The target is an MPN domain-containing protein from Sphingomonas.

Target sequence: MFQQRAESFLLNGLGPARHFFSGLLAECDPRREHLWVAHLDEQDRCIHLTRFDGGDGEAPLPFREVVADAAVHGSVGIVLAHNHPSGDATPSASDCALTRRLALVGEAMDVALLDHLVLAGSECTSMRSMGLI

Starting minibinder: MSKEAEEKVKELEAKKAKAKERLRKVKKLKDKGMPEPGEEPKTPSQKANVEIDEQAIEILNALIAYLDSMIEYYKNQ

Predicted complex (target, then binder):
């Protein structure tokens, strides 16, 4: 039997992605900011997942680490998600800056940034749906 | 130069052109977000944005340098 690895997590749309990251957030401290990076193969299966947690102050995204992980794991796509403890799912200026720059770098490396989700309580904002990607 | 090497150079030149175009876009976005002359980023968010731009530019420059090295290698085959 040659299966198991192929069916772990399929992130092929906003609904599946929202469900996946909402589940991850439920296992974390909701009062802190968490950023998840899901690395995808050609079939939109999650082949690697990383979480970065905010410190006492605003911490910059470990941009180099995200890029290095994509190269190491052979990612062809990435989905980002983070939460706003405030309950406001509006992307910040920093969220937009990160997303735009990562998308540009990813394109140069043949890694597509498929979406960036902002989770706030029961709300979810898709930056791709807003035209920000 | 062999036909295989010529095809590889063509591929690498295309990747380099893409990386340079993306670098140009990141630099334009950075310039639009720059603080006024004499002003420093004052909030952690403003500081984070500067770091994001610097990291993106650094990575793209490193990628372009790598592609230049590979192009030179294949041109000498």
């Amino acid at each position: 039997m040659f299966q198991q690895r192929a069916e772990s997590f399929l992130l092929n749309g906003l609904g599946p992605a929202r469900h996946f990251f909402s589940g991850l957030l439920a296992e974390c401290d909701p009062r802190r900011e968490h950023l998840w990076v899901a690395h995808l193969d050609e079939q939109d299966r999650c082949i690697h997942l990383t979480r970065f947690d905010g410190g006492d102050g605003e911490a910059p995204l470990p941009f180099r680490e995200v890029v290095a992980d994509a190269a190491v794991h052979g990612s062809v796509g990435i989905v980002l998600a983070h939460n706003h403890p405030s309950g406001d799912a509006t992307p910040s200026a920093s969220d937009c800056a990160l997303t735009r720059r990562l998308a540009l770098v990813g394109e140069a490396m043949d890694v597509a940034l498929l979406d960036h989700l902002v989770l706030a309580g029961s709300e979810c904002t898709s930056m791709r749906s807003m035209g920000l990607i | 130069m062999s036909k295989e090497a010529e095809e590889k150079v063509k591929e690498l030149e295309a990747k380099k052109a893409k990386a340079k175009e993306r670098l140009r876009k990141v630099k334009k976005l950075k310039d639009k977000g720059m603080p006024e002359p004499g002003e420093e980023p004052k909030t952690p968010s403003q500081k984070a944005n500067v770091e994001i731009d610097e990291q993106a530019i650094e990575i793209l420059n490193a990628l372009i340098a790598y592609l230049d090295s590979m192009i030179e290698y294949y041109k000498n085959q």

Every structure and outcome here is a computed prediction, not a laboratory measurement.

The first candidate carries L29→Q and is likely a far poorer binder than the starting design. L29 sits in a binder loop and rests against the target's R100 and R101. Arginine has a hydrocarbon stem beneath its charged tip, and leucine probably suits those stems better than polar glutamine does. The variant has no reliable modelled placement, so its own contacts are unknown. The starting design remains the current lead.

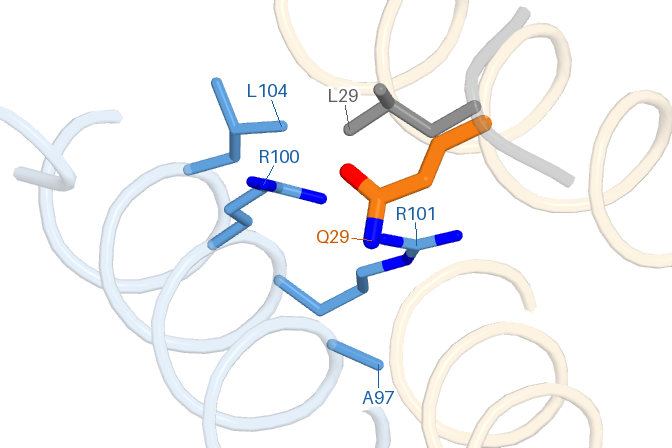
L29→Q overlaid on the earlier design's pose near target R100 and R101, with the old side chain gray, the new one orange and target residues blue. Each close-up shows one of several predicted models, with close polar atoms joined by dashes; the description keeps to bonds found in a majority of the models.

Following R22→L/E58→V, predicted binding is reduced. In the current lead, R22 on the first helix lies against target L104, E107 and A108 and forms a salt bridge with E107, while E58 on the second helix pairs with target R64. The mutations remove both charges. With the new complex uncertain, neither can be singled out, and both are dropped.

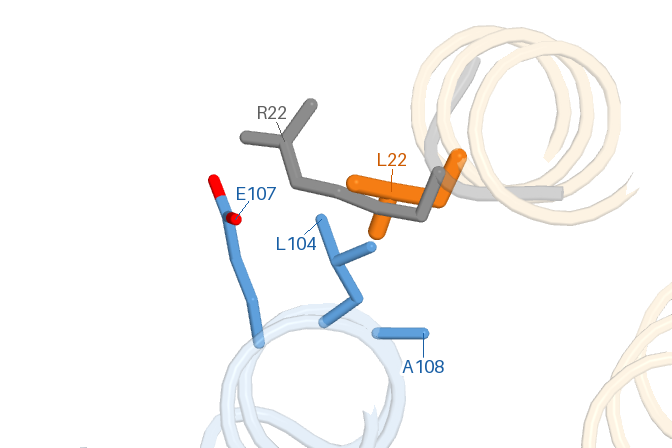
R22→L beside target L104, E107 and A108.

Incorporating D53→W/E58→Y is predicted to reduce affinity sharply. These two acids on the binder's second helix form salt bridges with target R101 and R64, respectively. Aromatic rings add bulk and offer the arginines no opposite charge. That is a plausible cost, though there is no dependable structure to check it against. The current lead stays.

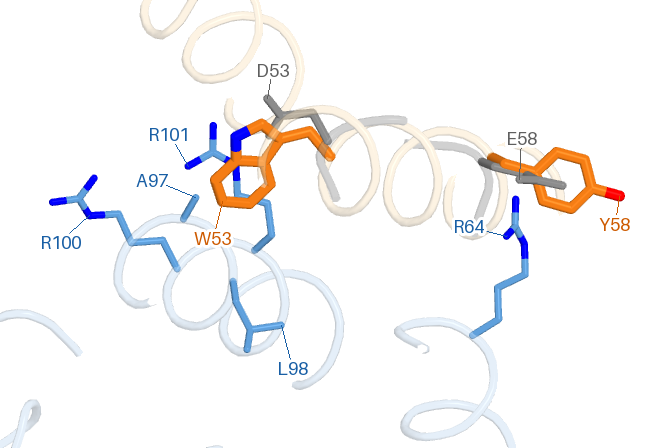
D53→W/E58→Y overlaid on the earlier design's pose, with target R64, R100 and R101.

K18→R/E58→Y in the binder is expected to lower affinity greatly. K18, on the first helix, touches target A108 and pairs with target D110. Arginine keeps that positive charge in a broader group, whereas tyrosine again removes the acid facing target R64. The candidate cannot be placed with confidence and is set aside, with each mutation's share of the loss unresolved.

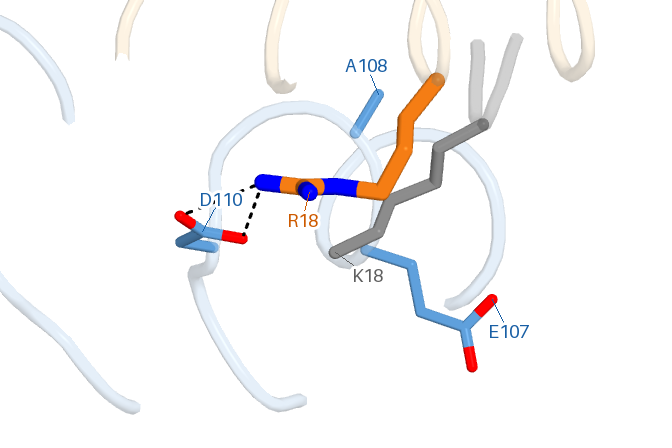
K18→R beside target E107, A108 and D110.

For binding to the target, V26→F is predicted to be about neutral. V26, on the binder's first helix, touches target L104, and the larger phenylalanine also reaches R101 and V105. Its neighbors trade contacts: binder N49 and D53 settle against target R101 as L29 and A56 lose it, and binder R22 no longer nestles against target E107. The gains and losses may simply cancel. Valine is retained.

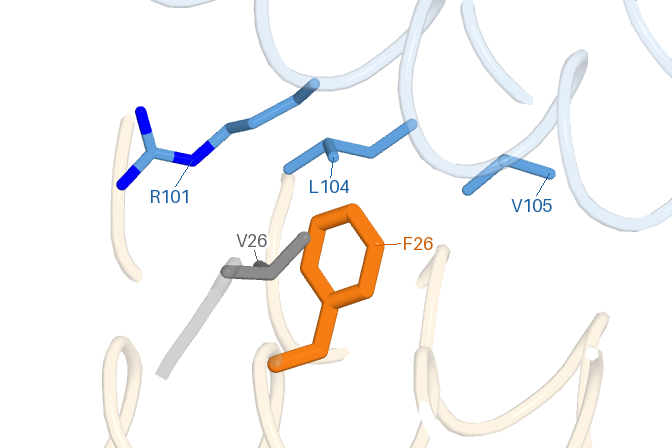
V26→F with target R101, L104 and V105.

R22→K/Q55→G versus the current lead: the predicted advantage goes to the current lead. Lysine preserves the charge facing target E107 but lacks arginine's flat tip. Binder Q55, on the second helix, lies against target F63 and R64 and hydrogen bonds to the R64 backbone. Glycine gives up that side chain and may loosen the helix, although the variant's binding geometry is too uncertain to show which change matters.

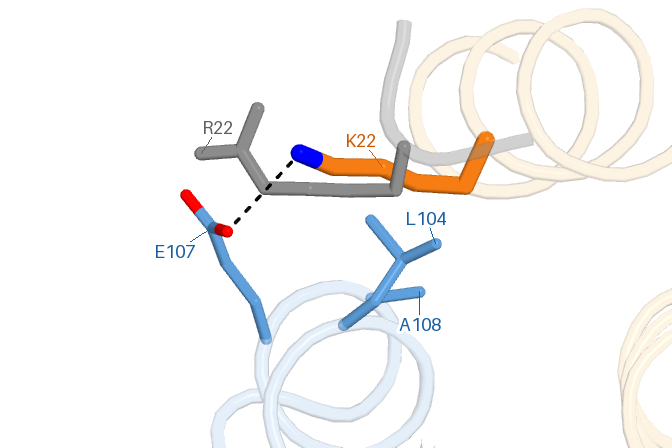
R22→K near target L104, E107 and A108.

With R22→W alone, the candidate is likely a far poorer binder than the current lead. Tryptophan cannot replace the salt bridge to target E107, and its large, rigid rings may fit badly in the space beside target L104 and A108. Crowding is only an inference, since no trustworthy complex emerges. The mutation is not kept.

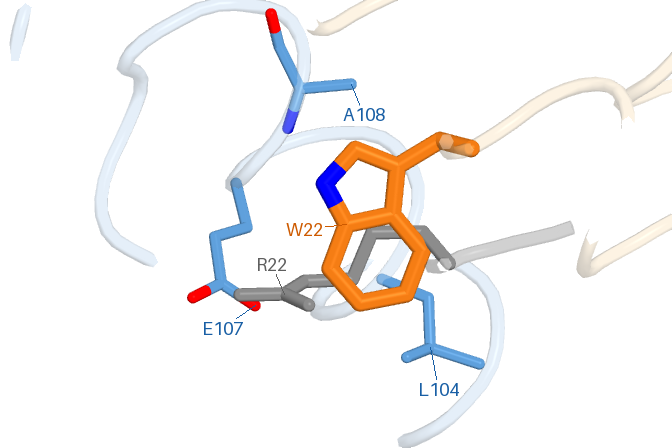
R22→W beside target L104, E107 and A108.

Following R22→K/Q55→E, computed binding is greatly reduced. Alongside the lysine substitution, binder Q55 becomes an acid of similar shape. Glutamate might seem a good partner for target R64, but the existing hydrogen bond goes to that residue's backbone, and a carboxylate cannot donate one as an amide can. This may contribute, but the paired changes and an unsettled placement leave the cause open. Both are discarded.

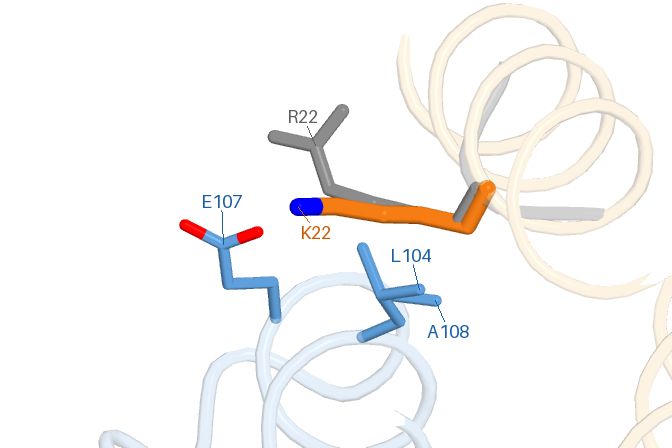
R22→K overlaid on the earlier design's pose, with target L104, E107 and A108.

Incorporating R22→I is predicted to boost affinity substantially. Isoleucine gives up the salt bridge but still lies against target L104, E107 and A108. Nearby, binder K18 shifts from target A108 onto E107, and binder K25 loses touch with target L104.

A compact hydrophobic side chain appears to suit this patch of target helix. Shape probably matters too, since tryptophan fares badly. The earlier leucine came with E58→V, so it offers no clean comparison. The I22 candidate becomes the current lead.

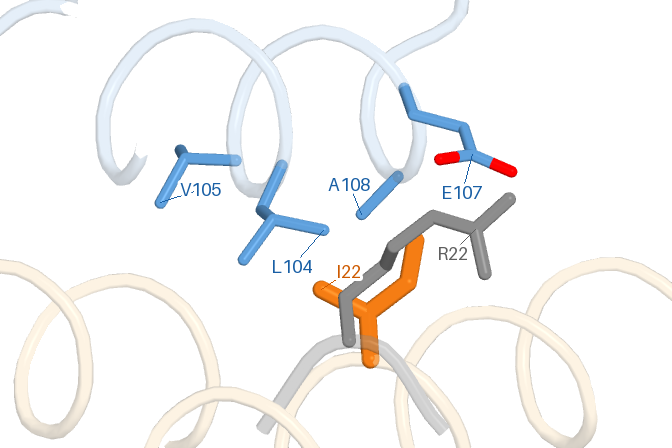
R22→I with target L104, V105, E107 and A108.

K30→S/D53→W in the binder is expected to lower affinity steeply. K30, in the binder's loop, only grazes target R101, whereas D53 forms a salt bridge with it. That makes tryptophan the likelier culprit, especially as both candidates carrying it do badly and lack a reliable bound structure. Neither isolates it, however. The current lead is unchanged.

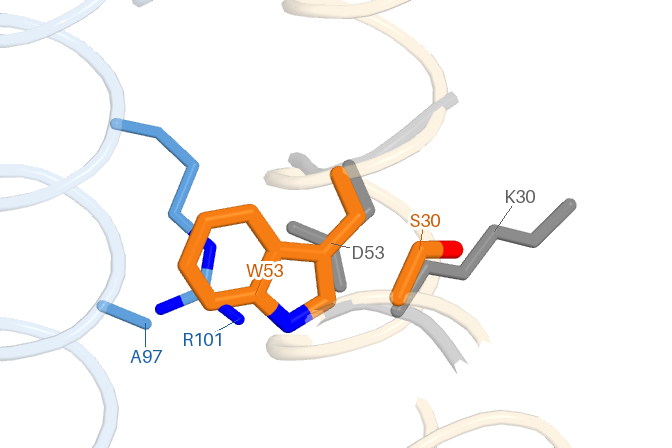
K30→S/D53→W overlaid on the earlier design's pose near target A97 and R101.

For binding to the target, L29→Y is predicted to be detrimental. Leucine rests on target R100 and R101, while tyrosine lies over R101 and L104. Binder D53 gains packing against R101, but binder V26 loses L104 and A56 loses R101. The ring seems to disturb its neighbors. Together with the glutamine result, this suggests a preference for a moderately sized nonpolar residue, and leucine stays.

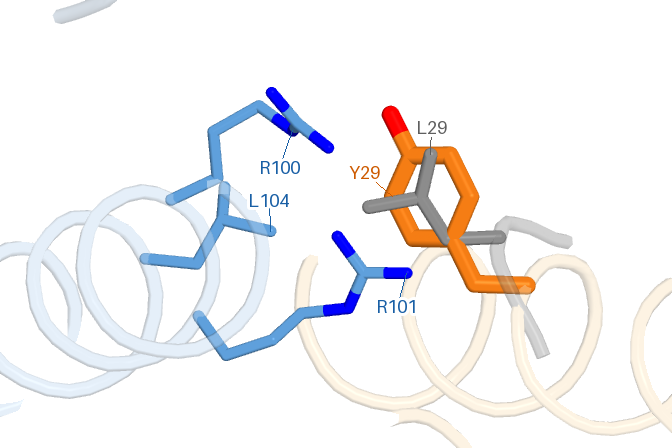
L29→Y beside target R100, R101 and L104.

L60→I/L63→R versus the current lead: the predicted advantage goes to the variant. On the binder's second helix, L60 touches target V105 and L63 touches target A108. After the change, I60 meets A108, while R63 hydrogen bonds to the A108 backbone, lies against target M109 and forms a salt bridge with target D110.

Arginine's reach and charge look well matched to this spot, where a target helix ends at an acidic loop residue, though the gain belongs to the pair. Elsewhere, binder K15 loses its bridge to D110, binder N49 and I52 leave target A97, and N49 and D53 gain packing with target R101. Both mutations carry forward.

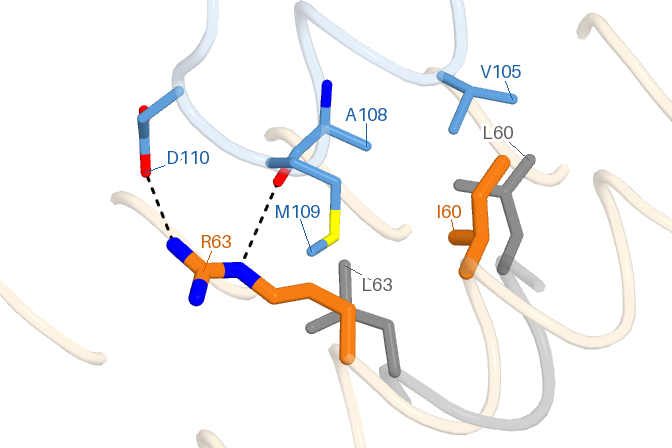
L60→I/L63→R with target V105, A108, M109 and D110.

K18→E/S45→E likely makes a poorer binder than the current lead. Binder K18 now lies against target E107, hydrogen bonds to its backbone and pairs with target D110. Glutamate instead puts a negative charge beside both acids, and the probable repulsion may outweigh the return of binder K15's bridge to D110. Position 45, on the second helix, only skims the target before and after. The pair is rejected.

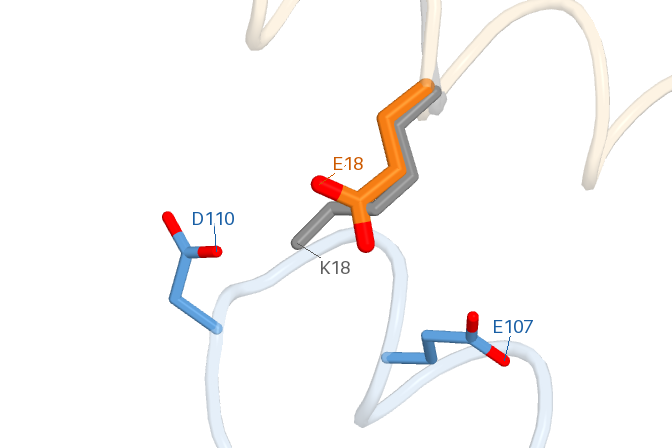
K18→E near target E107 and D110.

S45→E by itself is expected to leave affinity essentially intact. Serine makes only glancing contact with the target's E58 and S94, and glutamate forms a hydrogen bond to S94. That bond may do little more than replace one with water. The result points to K18→E as the main liability in the previous candidate. The current lead keeps S45.

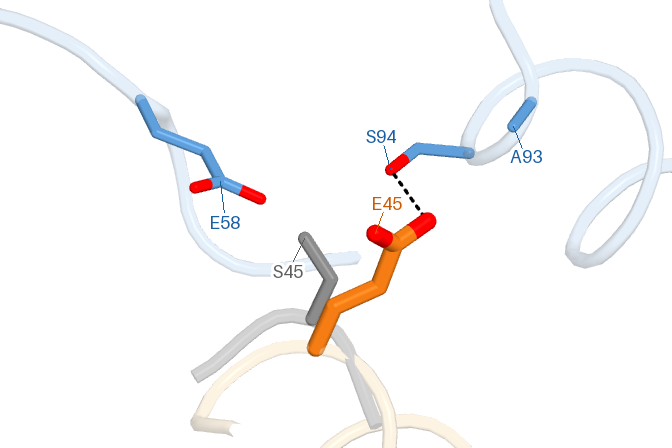
S45→E with target E58, A93 and S94.

For binding to the target, D53→T/I59→Q is predicted to be beneficial. Threonine replaces aspartate's packing and salt bridge at target R101 with a hydrogen bond, so an acid is evidently not essential at binder position 53. Glutamine, further along the second helix, keeps isoleucine's contacts with target F63 and V67 and adds R64, perhaps because a longer, polar-tipped side chain suits that mixed surface.

Elsewhere, binder K15 and D31 gain salt bridges to target D110 and R100, respectively, and binder K25 returns to target L104. Binder N49 loses target R101, and I60 loses target A108. Neither mutation can take sole credit, and both enter the current lead.

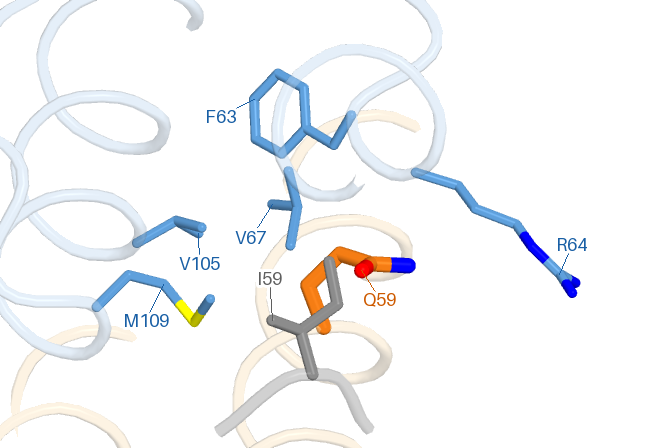
I59→Q beside target F63, R64 and V67.

I52→F/Q55→G versus the current lead: a large predicted advantage to the current lead. Binder I52, on the second helix, sits among target F63, L98 and R101. Phenylalanine reaches target L61 and V105 but leaves L98. Meanwhile, binder Q55 rests on F63 and hydrogen bonds to the backbones of L61 and F63, whereas glycine hardly reaches the target.

The salt bridges from binder K15 to target D110 and from binder D31 to target R100 also disappear, as does L29's contact with target R101. New packing by binder K15 and I60 apparently cannot compensate. Losing the backbone bonds is a plausible cause, but the ring may contribute too.

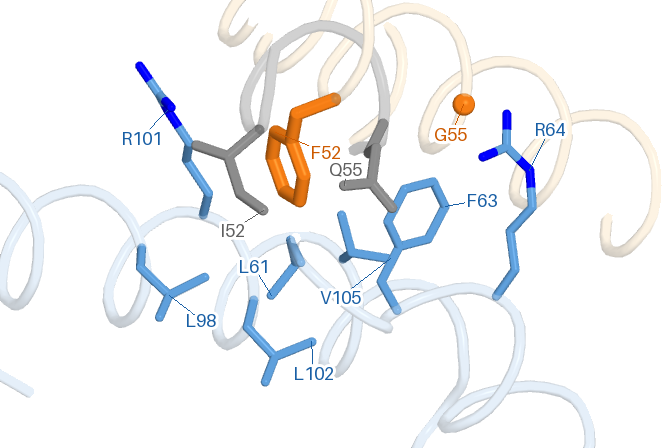
I52→F/Q55→G with target L61, F63, L98, R101 and V105.

With I60→F, the candidate is likely a far poorer binder than the current lead. Binder I60 rests against target V105, as the original leucine did. Both aliphatic residues are accommodated, so a phenyl ring may be too large here, although no confident structure shows a clash. Isoleucine stays.

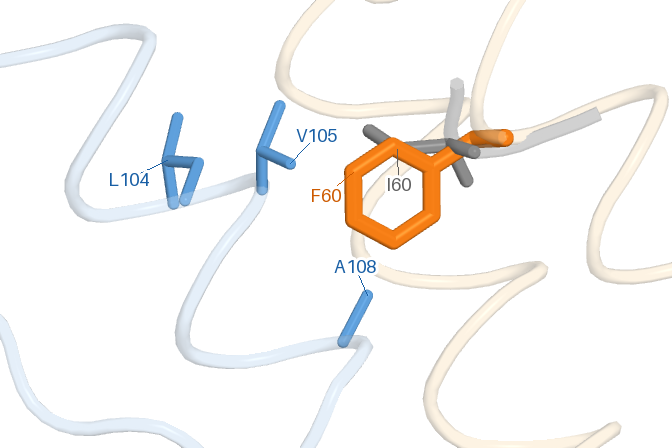
I60→F overlaid on the earlier design's pose near target L104, V105 and A108.

Following I52→V/I60→K, modelled binding is much reduced. Valine shortens the side chain that reaches target F63, L98 and R101, and lysine brings a charge to the nonpolar contact with target V105. Either could weaken the hydrophobic center of the interface, but the variant's position on the target is unresolved. Neither is kept.

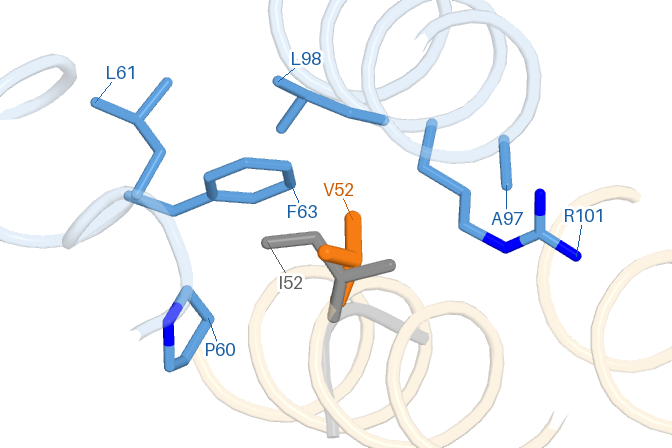
I52→V overlaid on the earlier design's pose near target F63, L98 and R101.

The best design overall carries R22→I/D53→T/I59→Q/L60→I/L63→R. It is predicted to bind far better than the start, and its interface is modelled with confidence.

Final sequence: MSKEAEEKVKELEAKKAKAKEILRKVKKLKDKGMPEPGEEPKTPSQKANVEITEQAIEQINARIAYLDSMIEYYKNQ

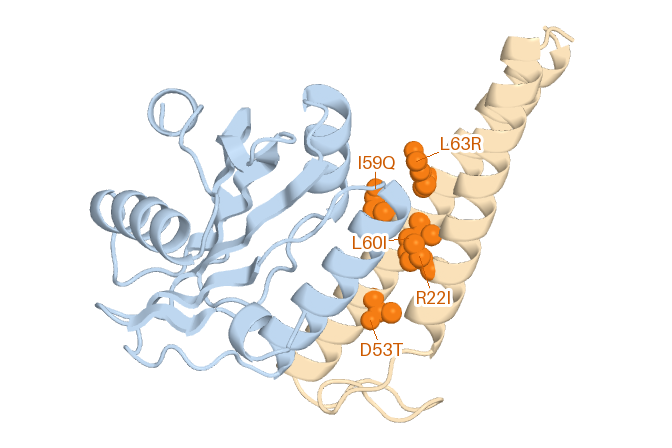
The final complex, with the target pale blue, the binder pale orange and side chains that differ from the start as orange spheres.

The predictions favor a binder that covers the target helix from L98 to A108 with medium-sized aliphatic side chains. Binder I22 meets target L104, E107 and A108, and provides the clearest gain from a single mutation. L29 covers target R101, I52 spans target F63, L98 and R101, and I60 meets target V105.

Around that center, they favor well-placed polar groups. Binder K15, K18 and R63 supply positive charge to target D110, while binder D31 pairs with target R100 and R101 and T53 hydrogen bonds to R101. Binder Q55 holds the target backbone at L61 and F63, with Q59 resting alongside on target F63, R64 and V67.

Binder positions 26 and 45 tolerate phenylalanine and glutamate, respectively, without a predicted gain. The predictions argue against aromatic rings at 22, 29 and 60, glutamine at 29 and an acid at 18. On the weaker evidence of paired mutations, they also discourage resizing I52, putting tryptophan at 53 or lysine at 60, and giving up the binder's Q55 or E58.